User: The target is a BON domain-containing protein from Planctomycetia.

Target sequence: MDYSRVLEDTQGVTPGTVERVEAHVQRRLGGQVNDLRVVVRGEGLVLQGRTRTYHAKQLAQHAVMEITELPILANEIQV

Starting nanobody, numbered sequentially: QVQLVESGGGLVQPGGRLRLSCAASGFTSSKYYMQWYRQSPGTERELVAAIFSSVDFTDYGDSVKGRFTISRDNAKTTVYLEMNSLKPEDTATYYCSAEVNLKEYWGRGTQVTVSS

Backbone model:
């Protein structure tokens, strides 16, 4: 199944809502995450990007959880 | 079902003040992002102010910075817009919107008219 297409077909989810989540993560981490992407897949989220530390990867996930209760299906941020 | 009810609009003289309220019900999460938009006849809808329920973040449209203040009362699931130093250009229908778990909802709007 091609989960990348769910973003464009998901009812009620707009590009602006994803961008707000991404902006919040960047505000919390002060640039510790590069190329951050929040991808909607089904009823949950996948996080992508790059960090220098596992701590920053973990902080990114917690930052997302601060503003949404959608489940985080996978944290694909590379360390 | 999600409902957003705006109130507090009315007629006020230039330089006056108003407080708008947006009372929400039916949210499935305590984490939400609420916004005020406004629209005058013949114009496009514009962002006025925004706030998260769960973190310390606010945002403002350039035309209202320094004059308007958004705030929240999470116990009442309500956001407020304090509007000071009102100008005729602020005349518009003001709409509340909310984003809850990436889904968007809108209220019916409340009219603000700034005129002598």
């Amino acid at each position: 199944m091609d989960y990348s297409r769910v973003l464009e077909d998901t009812q009620g989810v707009t590009p602006g809502t994803v961008e707000r989540v991404e902006a919040h993560v960047q505000r919390r981490l002060g640039g510790q995450v590069n190329d951050l992407r929040v991808v909607v897949r089904g009823e949950g989220l996948v996080l992508q990007g790059r960090t220098r530390t596992y701590h920053a990867k973990q902080l990114a996930q917690h930052a997302v959880m601060e503003i949404t209760e959608l489940p985080i299906l996978a944290n694909e941020i590379q360390v | 079902q999600v409902q957003l009810v705006e109130s507090g609009g009315g007629l006020v003289q230039p330089g006056g003040r108003l407080r708008l309220s947006c009372a929400a019900s039916g949210f499935t999460s305590s984490k939400y992002y609420m916004q005020w938009y406004r629209q005058s006849p013949g114009t496009e809808r514009e962002l006025v102010a925004a706030i998260f329920s769960s973190v310390d973040f606010t945002d403002y449209g350039d035309s209202v910075k320094g004059r308007f203040t958004i705030s929240r009362d999470n116990a009442k699931t309500t956001v407020y817009l304090e509007m000071n130093s009102l100008k005729p250009e602020d005349t518009a229908t003001y709409y509340c919107s909310a984003e809850v778990n990436l889904k968007e909802y809108w209220g019916r709007g409340t009219q603000v008219t700034v005129s002598s």

All structures and binding effects here are computed predictions, with no experimental measurements behind them.

Say whether S30Q raises binding.

Model: It doesn't; predicted binding is flat. The binder's Ser30, in CDR1, only grazes target Glu69, and the longer glutamine does no more. The starting design remains the reference, meaning the best so far.

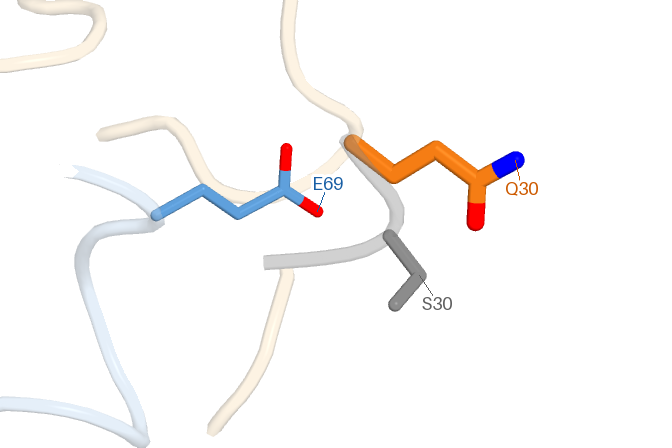
S30Q beside target Glu69, with the old side chain gray, the new one orange and target residues blue. The close-ups each come from a single predicted structure, whose polar contacts are dashed; the description keeps to bonds found in a majority of the models.

User: What's the verdict on K103L?

Model: Neutral, with predicted binding unchanged. In CDR3, leucine settles against target Gly12, which lysine only brushed. Glycine offers little surface to bury, which may explain the lack of gain.

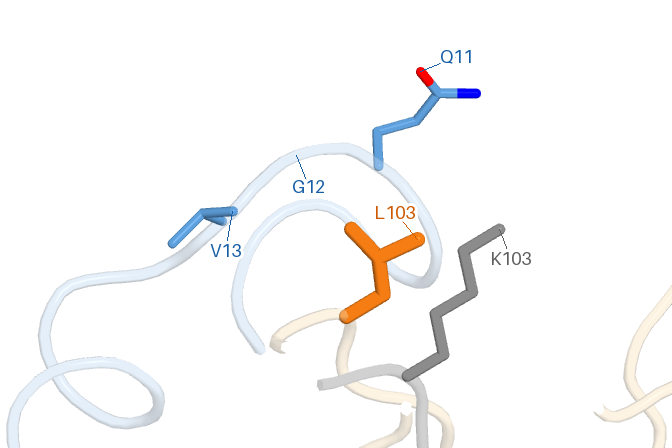
K103L with target Gln11, Gly12 and Val13.

User: Does S54K improve recognition of the target?

Model: No, predicted recognition worsens. Ser54 in CDR2 hydrogen-bonds to the backbone of target Glu66. Lysine loses that bond and forms no salt bridge in exchange, while the binder's Val55 comes away from target Ile67. A short hydroxyl side chain seems to fit here better than a long, charged one.

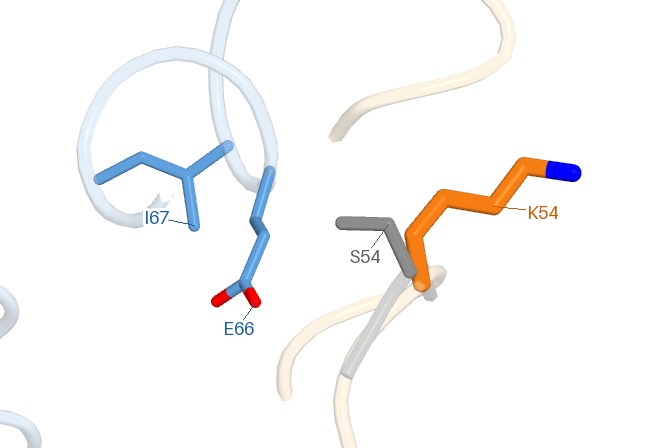
S54K with target Glu66 and Ile67.

User: Is S54W/V55I an improvement over the reference?

Model: No, it's a large predicted step backward. In the reference, Ser54 bonds to target Glu66 and Val55 nestles against target His24, Glu66 and Ile67. The variant has no reliable pose, so its contacts are unknown. Crowding is plausible, but neither swap can be blamed individually.

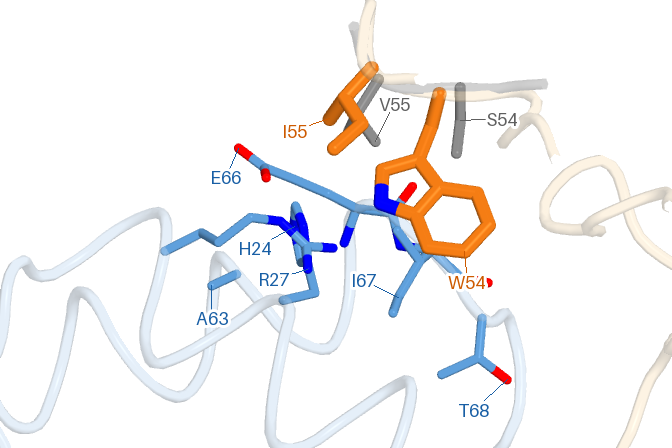
S54W/V55I laid onto the earlier design's pose, near target His24, Glu66 and Ile67.

User: What is the expected outcome of Q35D?

Model: Probably greatly diminished binding. The binder's Gln35, in CDR1, hydrogen-bonds to target Arg20. Aspartate could in principle pair with arginine, but the model can't place this variant with confidence, so contacts can't explain the loss.

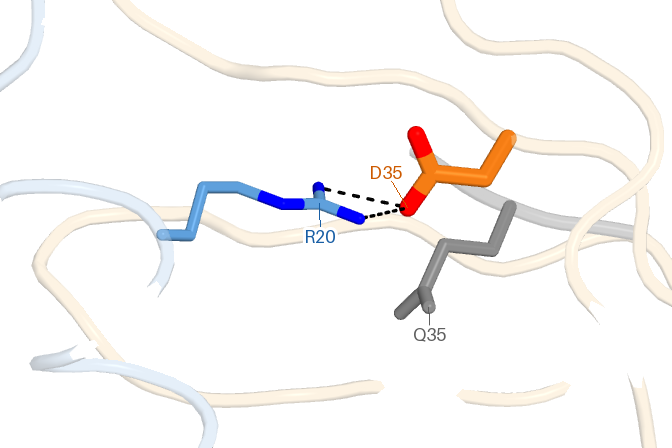
Q35D with target Arg20.

User: Should I prioritize F52Y when choosing which binders to make?

Model: Yes, predicted binding rises. Phe52 in CDR2 rests against target Ile67. Tyrosine keeps that contact, and also leans on target Arg20 and hydrogen-bonds to it. The pose shifts, and the binder's Gln35 gives up its own bond to that arginine. A ring with a polar tip seems suited to this partly greasy, partly charged patch. F52Y joins the reference.

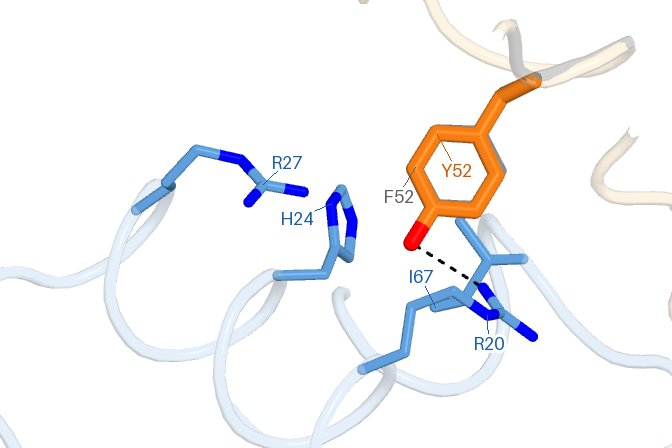
F52Y with target Arg20, His24 and Ile67, the old binder laid onto the new pose.

User: Say whether V55A raises binding.

Model: It doesn't; it lowers predicted binding. Valine in CDR2 fills the space by target His24, Glu66 and Ile67, whereas alanine scarcely reaches His24 and Ile67. The pose moves and the binder's Lys103 meets target Gly12, but that apparently can't replace the lost packing.

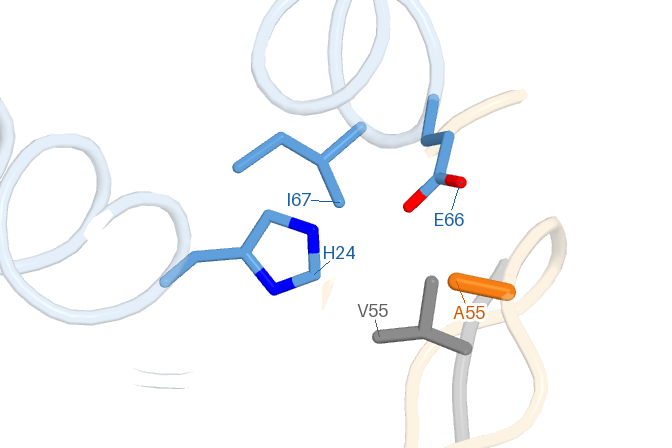
V55A with target His24, Glu66 and Ile67.

User: What's the verdict on S54G?

Model: Strongly unfavourable, with much weaker predicted binding. The hydrogen bond to target Glu66's backbone disappears and the pose shifts, though the binder's Leu102 picks up target Val21. Glycine and lysine both lose the bond and both do worse, suggesting that serine's hydroxyl matters. Glycine may also loosen CDR2.

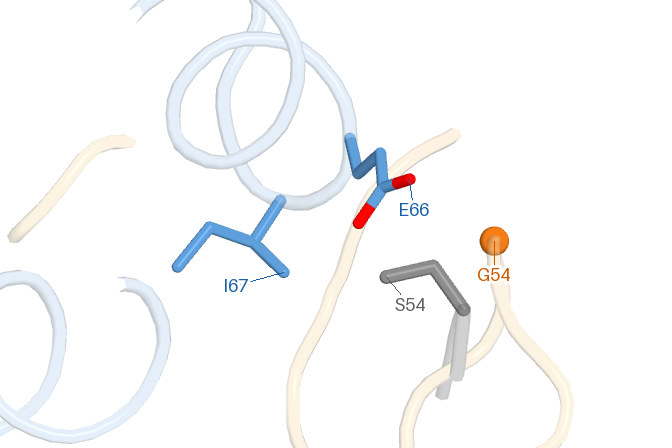
S54G with target Glu66 and Ile67.

User: Does E99D improve recognition?

Model: Yes, predicted recognition improves. Like glutamate, aspartate at this CDR3 position touches target Thr17 and forms a salt bridge with target Arg20, though it no longer lies against the arginine. In the shifted pose, the binder's Leu102 gains target Val18 and Val21, and Gln35 contacts Arg20, while Tyr52 loses its hydrogen bond there. The shorter acid may let CDR3 seat more closely. E99D is carried forward.

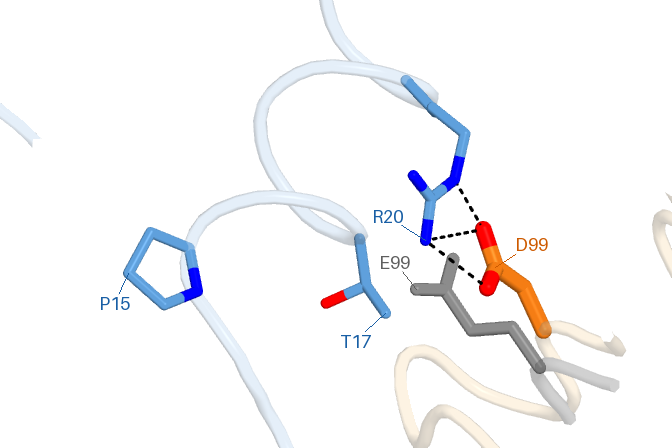
E99D with target Pro15, Thr17 and Arg20.

User: Is K103R an improvement over the reference?

Model: No, it's predicted to be on par. The binder's Lys103 now lies against target Val13, while arginine only skims Val13 and Thr17. Binder Glu104 also loses a backbone hydrogen bond to target Gly12, at no evident cost. Lysine stays.

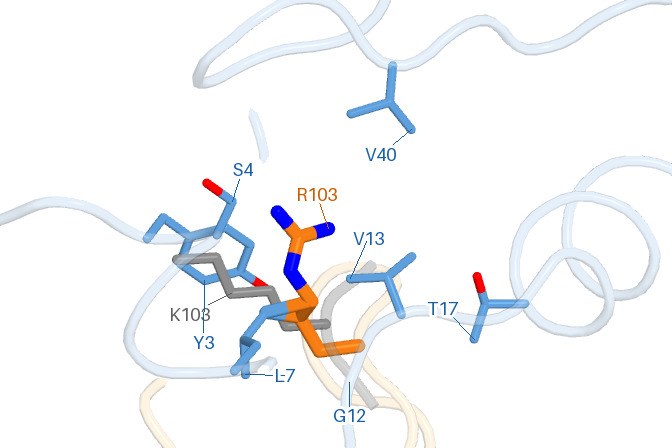
K103R with target Gly12, Val13 and Thr17.

User: What is the expected outcome of F57E/E104Q?

Model: Probably improved binding. In CDR2, Phe57 lay against target Arg27; glutamate forms a salt bridge with it and hydrogen-bonds to target His24. In CDR3, Gln104 replaces glutamate's salt bridge to target Arg20 with a hydrogen bond, and loses the backbone bond to target Gly12. It stays against target Thr14, now bonding through its own backbone.

The binder's Leu102 gains contact with target Val13 and a backbone bond to Thr14, while binder Ser29 and Asn101 lose some contact with target Glu69, and Gln35 with Arg20. Neither swap can take the credit alone, and both enter the reference.

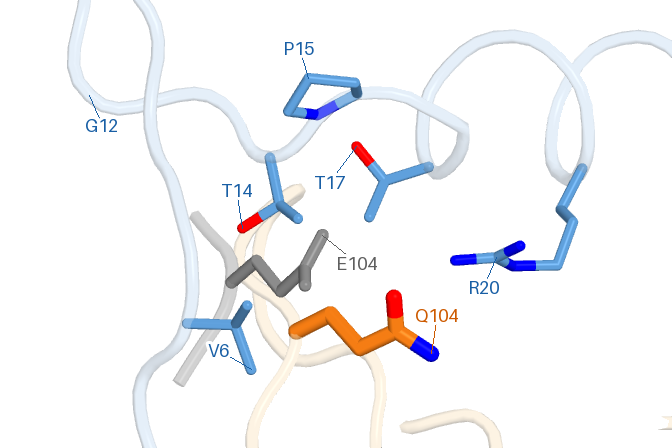
E104Q with target Gly12, Thr14 and Arg20.

User: Should I prioritize E57K/L102V?

Model: No, predicted binding falls sharply. Lys57 puts a positive charge beside target Arg27, losing the salt bridge and the bond to His24. Leu102 in CDR3 lay among target Val13, Thr17, Val18 and Leu70, with its backbone bonded to Thr14 and Thr17; the shorter valine contacts only Leu45 and Leu70. The pose shifts, pulling binder Tyr52 off target His24 and Gln104 off Thr14. Repulsion and poorer hydrophobic filling are both plausible, and this design can't separate them.

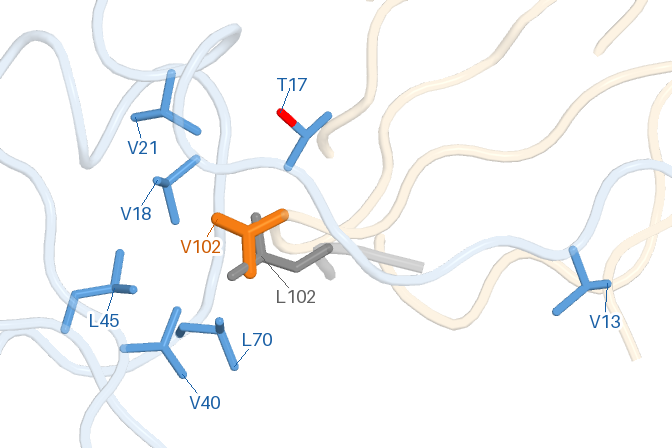
L102V with target Val13, Thr17, Val18, Leu45 and Leu70.

User: Say whether Y33N raises binding.

Model: It doesn't; predicted binding drops. Tyr33 in CDR1 lies against target Arg20, which asparagine hardly reaches. Binder Tyr37 and Tyr52 gain hydrogen bonds to that arginine and Val55 meets target His24, but Leu102 and Gln104 lose their hold on target Thr14. The broad ring probably supports Arg20 in a way a small amide can't.

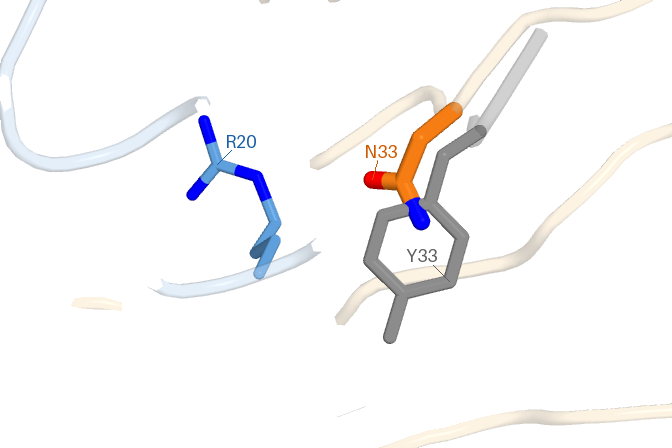
Y33N with target Arg20.

User: What's the verdict on K103R in the current reference?

Model: Neutral, with no predicted change in binding. Lysine and arginine both rest against target Gly12, so this similar side chain adds nothing new.

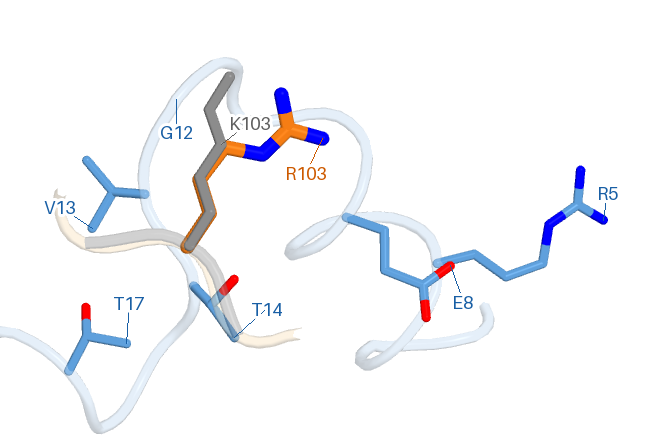
K103R with target Glu8, Gly12 and Val13.

User: Does E57W improve recognition?

Model: No, predicted recognition is about the same, and glutamate stays. Tryptophan gives up the salt bridge to target Arg27 and the bond to His24, but lies against the arginine, as aromatic rings often do. Binder Ser29 and Asn101 regain contacts with target Glu69, and Val55 with Ile67. These may offset the loss, so the salt bridge appears dispensable.

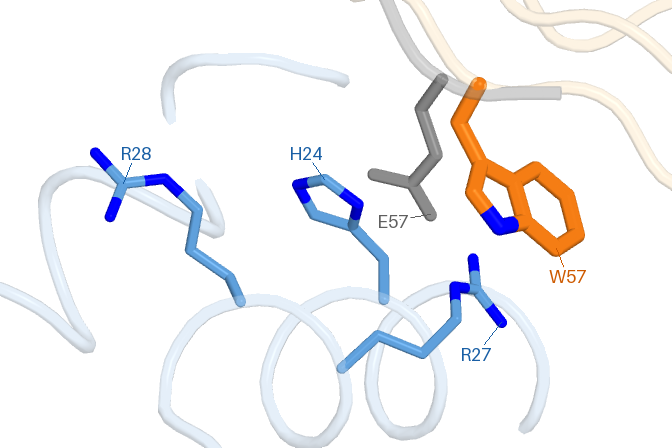
E57W with target His24, Arg27 and Arg28.

User: Is K31Q an improvement over the reference?

Model: No, it's a major step backward in the predictions. Lys31 in CDR1 stretches along target Glu66, Ile67, Thr68 and Glu69 and hydrogen-bonds to the backbone of Met65. Glutamine keeps the packing but loses that bond, although binder Asn101 gains one to Glu69's backbone. Lysine's positive tip probably suits the exposed carbonyls at this helix end and the acidic residues nearby.

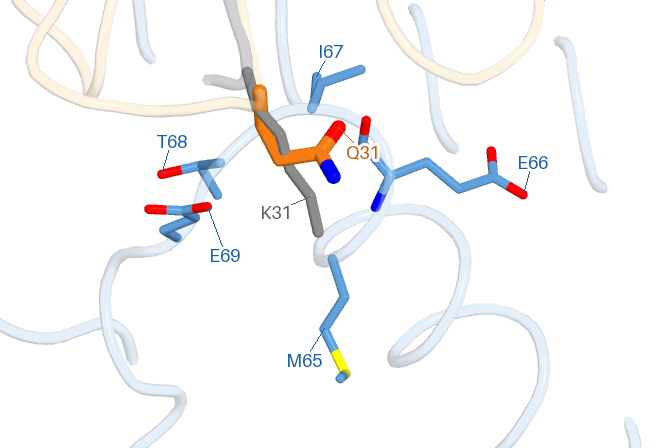
K31Q with target Met65 through Glu69.

User: What is the expected outcome of Y105F?

Model: Probably unchanged binding. Neither ring at this CDR3 position makes lasting contact with the target, so removing the hydroxyl appears to matter little. Tyrosine stays.

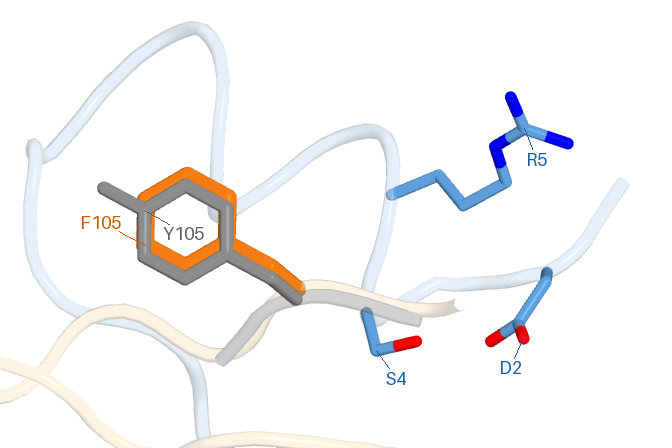
Y105F with target Asp2, Ser4 and Arg5.

User: Which design is best overall, and what does this target want from a binder?

Model: The best carries F52Y/F57E/E99D/E104Q. It is predicted to bind far better than the start, with a confidently modelled interface.

Final sequence: QVQLVESGGGLVQPGGRLRLSCAASGFTSSKYYMQWYRQSPGTERELVAAIYSSVDETDYGDSVKGRFTISRDNAKTTVYLEMNSLKPEDTATYYCSADVNLKQYWGRGTQVTVSS

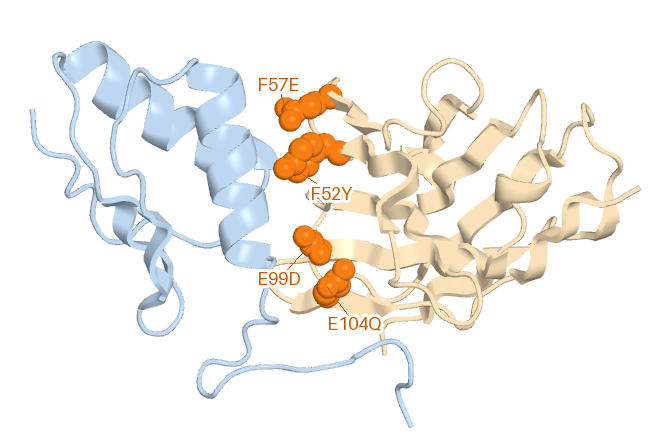
The final complex, with the target pale blue, the binder pale orange and side chains that differ from the start as orange spheres.

Around the helix end at target Met65 to Ile67, the predictions favor lysine at binder position 31 and serine at 54, both bonding to the backbone, with valine at 55 and tyrosine at 52 providing packing. At target Arg20, they favor tyrosine at 33 and the short acid aspartate at 99, with glutamine retained at 35. Beside target Arg27, position 57 accepts glutamate or tryptophan.

Leu102 fills the hydrophobic patch around target Val13, Val18 and Leu70, and Gln104 holds target Thr14, though neither position was changed alone. Binder positions 30, 103 and 105 tolerate the swaps tried without a gain.

The predictions argue against losing the backbone bonds made by binder residues 31 and 54, shrinking 33 or 55, placing aspartate at 35, and combining either tryptophan at 54 with isoleucine at 55, or lysine at 57 with valine at 102.